Designing a minibinder for ribosome-binding factor A

The target is ribosome-binding factor A of Streptococcus pneumoniae, a protein that helps the small ribosomal subunit mature.

Target sequence: MANHFRTDRVGMEIKREVNEILQKKVRDPRVQGVTITDVQMLGDLSVAKVYYTILSNLASDNQKAQIGLEKATGTIKRELGRNLKLYKIPDLTFVKDESIEYGNKIDEMLRNLDKN

Starting binder, 93 residues: RSEAELDAYAQGLLDLLGEAIADLTPLEYLALRRVARLVPPAAVERVRAARDGDDDDARHRRRLARRLLGRMVSRIRRTRRFRREVRRLRAAQ

The site follows the target's C-terminal helix, from Ser99 to Asp114, and extends onto strands bearing Asp38 and Tyr51. All structures, and all verdicts on whether binding rises, falls or holds, are computed rather than measured. Each mutant is built on the running best and compared with it.

A quick check on A42R: gain, loss, or wash?

Prediction: Wash. Binder position 42, in helix 3, rests against target Met109 as either alanine or arginine, and the added charge finds no partner. The starting design remains the running best.

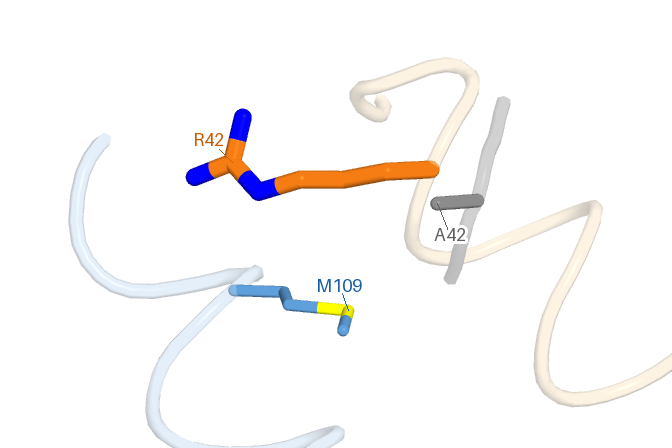
A42R beside target Met109, with the old side chain gray, the new one orange and target residues blue. In every panel, a dashed line is a polar contact in that particular model; the text goes by what most predictions agree on, which may be fewer bonds.

Which word fits the modelled binding of A36L+R67Y: stronger or weaker?

Prediction: Much stronger. In binder helix 4, Arg67 forms a salt bridge with target Asp97 and a hydrogen bond with Ser99; tyrosine instead packs against Ser99 and Ile100. Binder Leu36 makes no steady target contact. The ring covering a nonpolar side chain is the likelier cause, though neither substitution is tested alone. Both are carried forward.

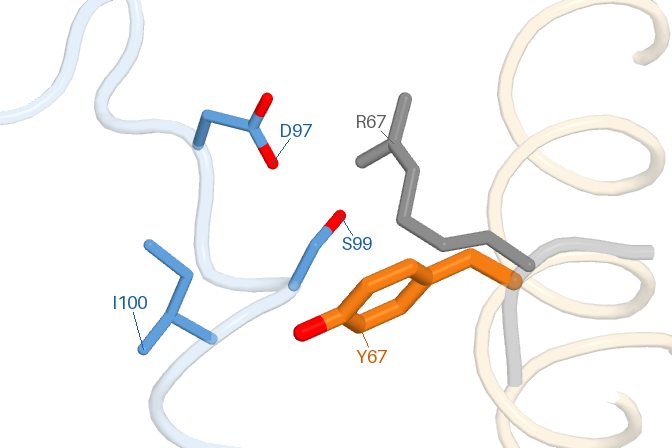
R67Y with target Asp97, Ser99 and Ile100.

Is my colleague right to expect R80A to bind more poorly than the running best?

Prediction: No, binding is comparable. Arg80, in binder helix 5, lies against target Asp114 without a salt bridge, and alanine only grazes that region. The long side chain seems dispensable, but the substitution is not adopted here.

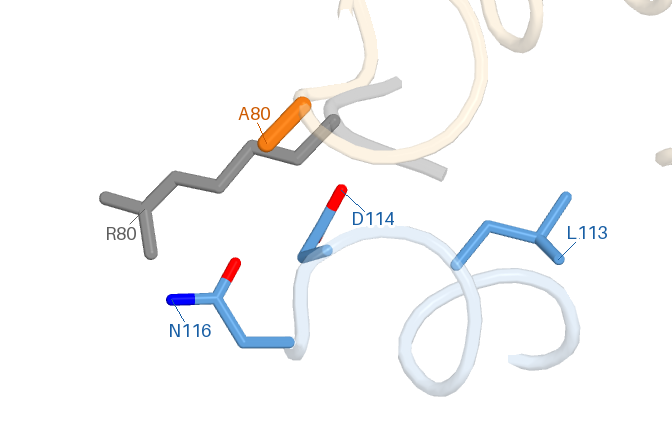
R80A with target Leu113, Asp114 and Asn116.

I'm considering ordering R46L+H60R+T79S. Should I expect better or worse binding?

Prediction: Far worse. Binder Leu46 loses arginine's contact with target Met109, and binder Ser79 hardly reaches target Leu113, which threonine packs against. Binder Arg60 gains salt bridges to target Asp38 and Asp97, yet binder Leu38 and Pro40 let go of target Asn112. Lost packing may outweigh the new charge pairs.

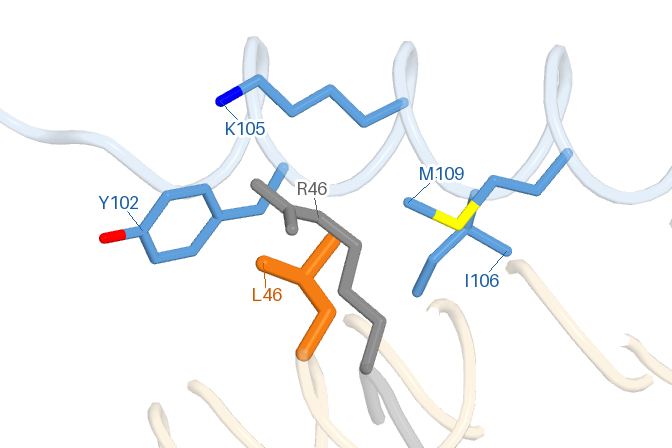
R46L with target Tyr102, Lys105, Ile106 and Met109.

Is L68M a gain, a loss, or a wash?

Prediction: Wash. Leucine and methionine in binder helix 4 both pack against target Tyr102 and Ile106, so either flexible or branched nonpolar chains appear to serve. Leucine stays.

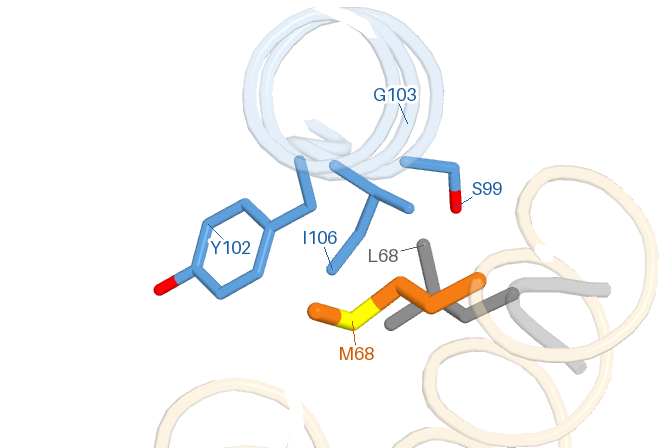
L68M with target Ser99, Tyr102, Gly103 and Ile106.

Pick a word for the expected binding of V39Q+R81I: stronger or weaker?

Prediction: Much weaker, with no reliable bound structure. In the running best, the binder's loop residue Val39 touches target Leu110, while binder Arg81 packs on target Leu113 and hydrogen-bonds to it, backbone to backbone. Polar glutamine may suit the leucine patch poorly, or isoleucine may disturb the backbone pairing.

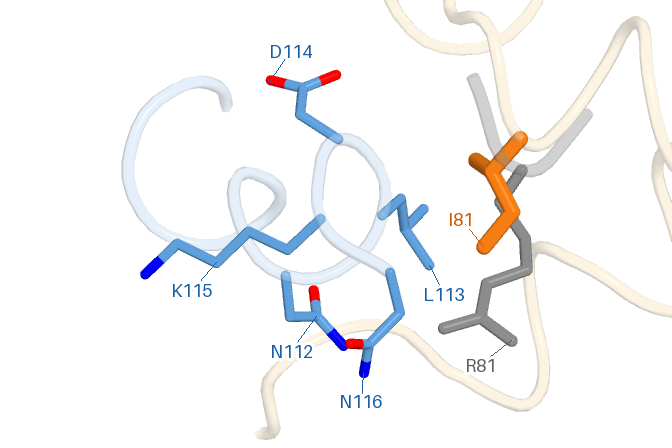
R81I, laid onto the earlier design's pose, with target residues Asn112 through Asn116.

My colleague predicts that H60N+R71Y+R75H binds more poorly than the running best. Do you agree?

Prediction: Yes, far more poorly; no convincing complex emerges. Binder His60 had hydrogen-bonded to target Asp38, and binder Arg71 and Arg75 had paired with target Asp107 and Asp114. Removing positive charge opposite this acidic helix is a plausible cause, although the substitutions cannot be separated.

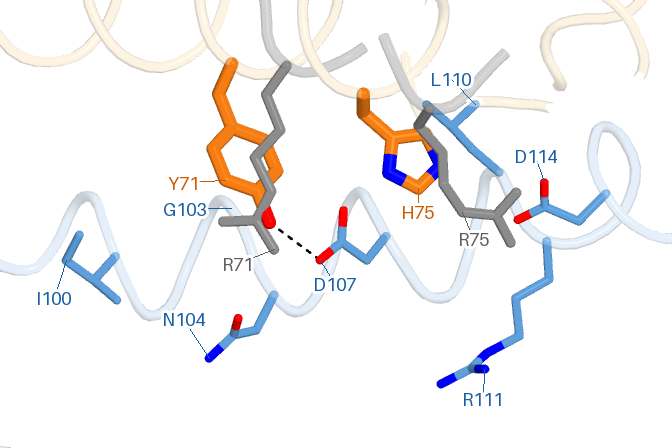
R71Y+R75H with target residues including Asn104, Asp107 and Asp114.

Before I order L38P+R75L, is it predicted to bind better or worse?

Prediction: Much worse, and its placement is uncertain. Binder Leu38 packs on target Leu113 and makes a backbone hydrogen bond to Asn112; proline could distort this end of helix 2. Leucine at binder position 75 cannot keep the salt bridge to target Asp114. Either could be responsible.

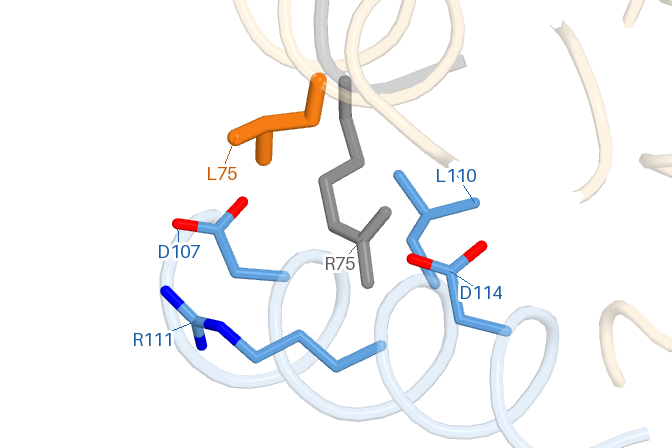
R75L with target Asp107, Leu110, Arg111 and Asp114.

A quick check on A43K+R46Q: gain, loss, or wash?

Prediction: A large loss, leaving no trustworthy pose. Binder Ala43 and Arg46 both lie against target Met109, and Arg46 also covers Tyr102 and Ile106. Lysine may crowd this nonpolar patch, and glutamine may cover it less well.

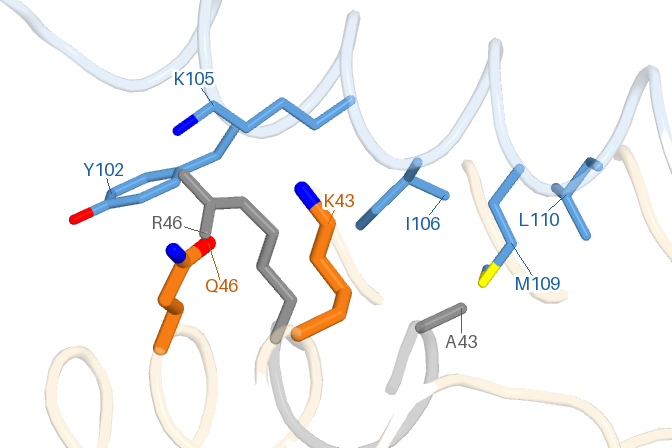
A43K+R46Q with target Tyr102, Lys105, Ile106, Met109 and Leu110.

For L64R, is modelled binding stronger or weaker?

Prediction: Stronger. Leu64 in binder helix 4 touches only target Ser99, whereas arginine also reaches Tyr102, and binder Val47 regains contact with target Ile106. Longer reach probably helps, as may positive charge near an acidic surface, although no salt bridge from Arg64 appears in this model. L64R joins the running best.

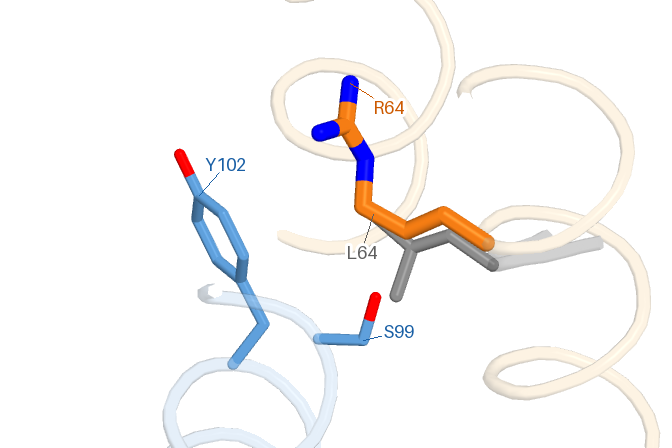
L64R with target Ser99 and Tyr102.

A colleague expects R80I to weaken binding. What is your opinion?

Prediction: Your colleague is right; binding falls sharply and no dependable pose is found. Binder Arg80 only brushes target Leu113 and Asp114, so lost contacts do not explain this. Since alanine is tolerated, isoleucine's branching near the backbone may disturb the start of helix 5.

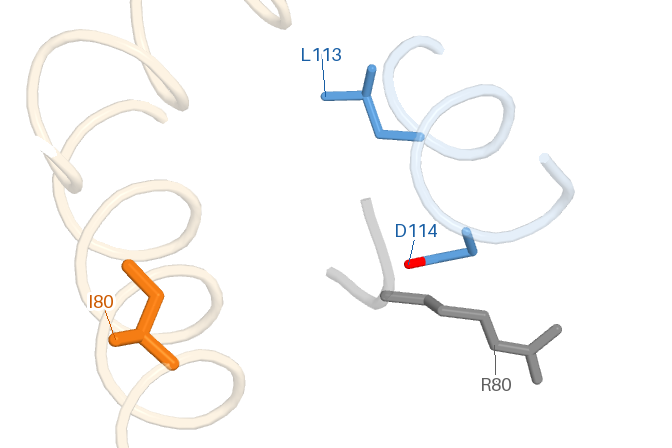
R80I, laid onto the earlier design's pose, with target Leu113 and Asp114.

If I order R46Y+L69M+R80A, can I expect better or worse binding?

Prediction: Better. Binder Tyr46 packs against target Tyr102 and removes a positive charge from beside target Lys105, while binder Ala42 gains a backbone hydrogen bond to that same tyrosine. Binder Ala80 touches target Asn116, and binder Met69 has no lasting target contact. The aromatic pairing is an appealing explanation, but it is not isolated. All three substitutions are carried forward.

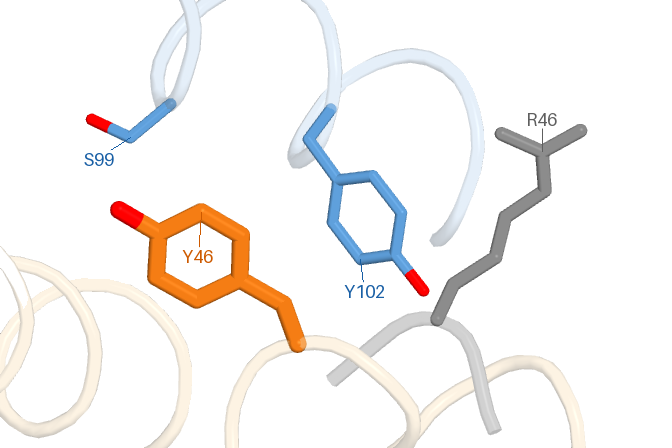
R46Y with target Ser99 and Tyr102, the old binder laid onto the new pose.

Does L38S+S74G+A80R come out as a gain, a loss, or a wash?

Prediction: Loss. Binder Ser38 makes a backbone hydrogen bond to target Asn112 but gives up leucine's packing on Leu113. Binder Arg80 just skims target Asp114, in place of alanine's contact with Asn116. Binder position 74 stays off the interface, though glycine could loosen helix 4.

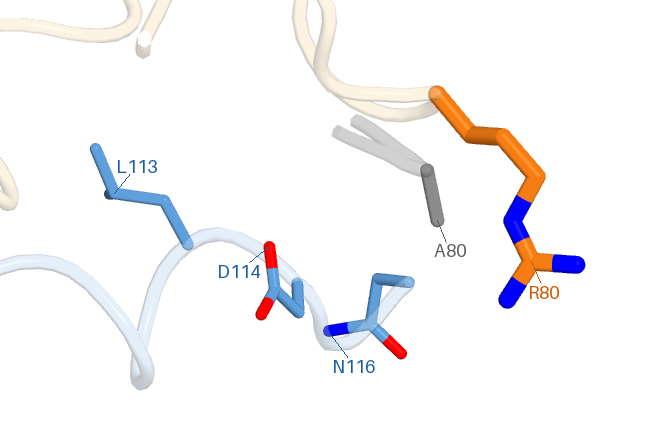
A80R with target Leu113, Asp114 and Asn116.

Choose the word for the predicted binding of Y46L+R64V+A80R: stronger or weaker?

Prediction: Weaker. In the running best, binder Arg64 now forms a salt bridge with target Asp97 and a hydrogen bond with Ser99; valine merely touches Ser99. Binder Leu46 spreads over more of the target helix and binder Arg80 hydrogen-bonds to target Asn116, but binder Ala42 loses its bond to target Tyr102. The lost polar interactions may matter more than the added packing.

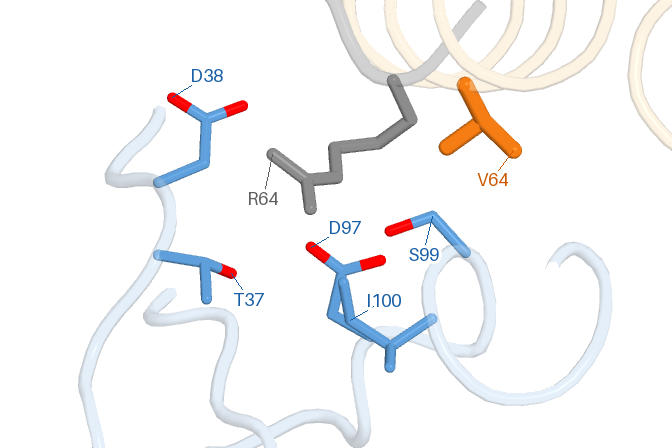
R64V with target Thr37, Asp38, Asp97, Ser99 and Ile100.

Is my colleague's forecast of poorer binding for R63T+L68F+T79E correct?

Prediction: Yes, and the drop is large. Binder Arg63 pairs with target Asp8 and Asp38, while threonine scarcely reaches Asp38. Binder Glu79 puts a negative charge beside target Asp114. Binder Phe68 adds contact with target Ile106, but the unfavorable charge changes probably dominate.

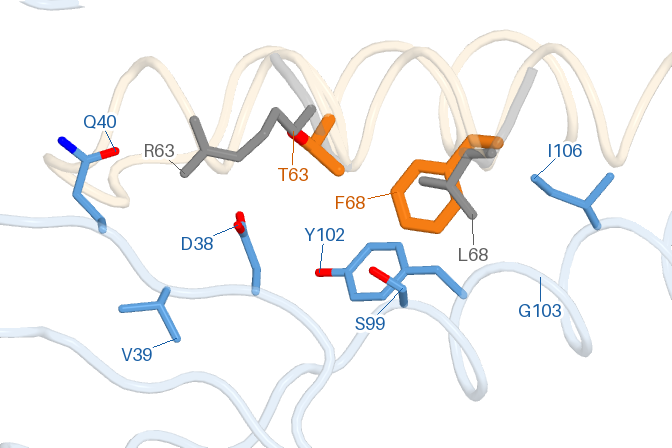
R63T+L68F with target residues including Asp38, Gln40, Tyr102 and Ile106.

I'm deciding whether to order R75K. Is its computed binding better or worse?

Prediction: Worse. Binder Arg75 lies across target Asp107 and forms a salt bridge with Asp114; lysine pairs with Asp107 instead. Charge alone is evidently not enough, and arginine's longer reach and broader tip probably suit the spacing here.

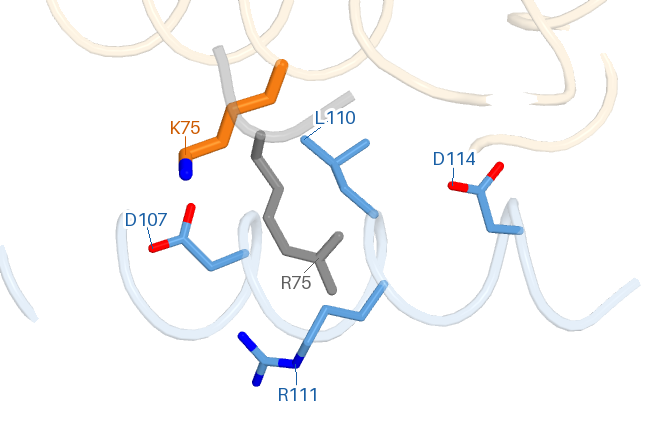
R75K with target Asp107, Leu110, Arg111 and Asp114.

What about P40L+L68R: gain, loss, or wash?

Prediction: A heavy loss, without a credible docked structure. The binder's loop residue Pro40 sits against target Met109, and binder Leu68 against target Ser99 and Tyr102. Leucine may loosen the loop, or arginine may bury a charge in a spot that accepts nonpolar methionine.

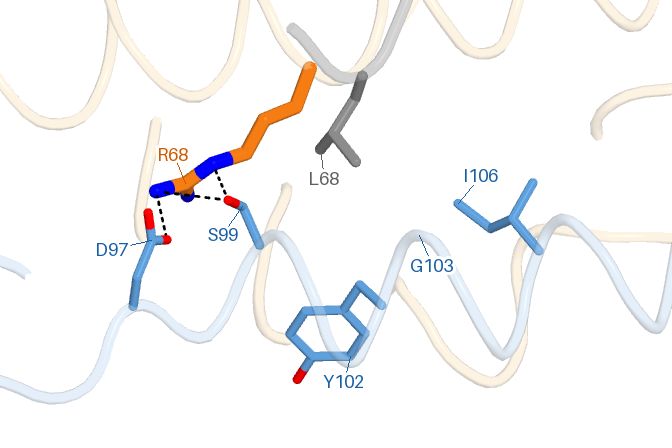
L68R with target Asp97, Ser99, Tyr102, Gly103 and Ile106.

Stronger or weaker: which is expected of R59Y+R71F?

Prediction: Much weaker, and the binder shifts position. Binder Tyr59 leaves arginine's partners, target His4 and Asp8, for Asp38, Gln40 and Tyr51. Binder Phe71 packs on the target helix but loses the salt bridge to Asp107 and the hydrogen bonds to Asn104 and the Ile100 backbone. The rings seem unable to replace these polar anchors.

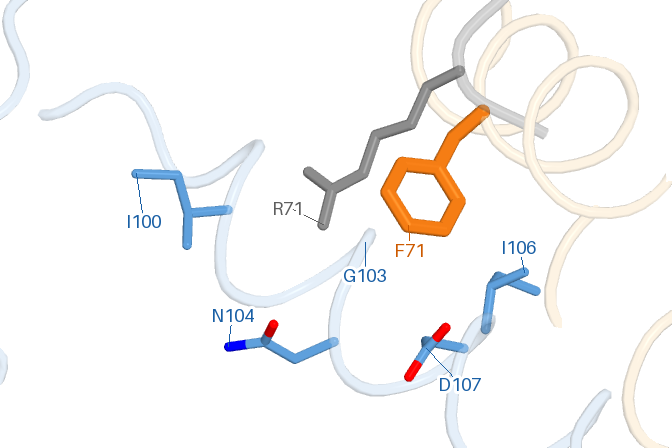
R71F with target Ile100, Gly103, Asn104, Ile106 and Asp107.

The best design overall carries A36L+R46Y+L64R+R67Y+L69M+R80A. It has a confidently modelled interface and is predicted to bind far better than the starting design.

Final sequence: RSEAELDAYAQGLLDLLGEAIADLTPLEYLALRRVLRLVPPAAVEYVRAARDGDDDDARHRRRRARYLMGRMVSRIRRTARFRREVRRLRAAQ

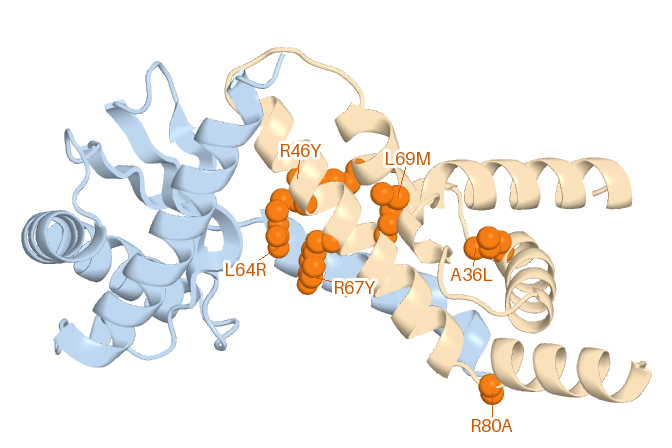
The final complex, with the target pale blue, the binder pale orange and side chains that differ from the start as orange spheres.

The predictions favor a binder whose helix 4 presents arginines to the target's aspartates: Arg59 and Arg63 toward Asp8 and Asp38, Arg64 toward Asp97, Arg71 toward Asp107 and Arg75 toward Asp114. Positions 64 and 75 have support from single substitutions; the others rest on contacts and combined changes.

Between these charges, the models favor binder tyrosines at 67 and 46, against target Ile100 and Tyr102, and leucine or methionine at 68. Binder Val35, Leu38, Val39 and Pro40 supply nonpolar cover for target Met109, Leu110 and Leu113, while binder Arg81 pairs with the Leu113 backbone. Alanine suffices at binder position 80.

The predictions argue against isoleucine at binder position 80 and lysine at 75. Less directly, they discourage removing the helix 4 arginines that pair with aspartates in the final design, placing an acid near target Asp114, or putting polar side chains into the nonpolar contacts.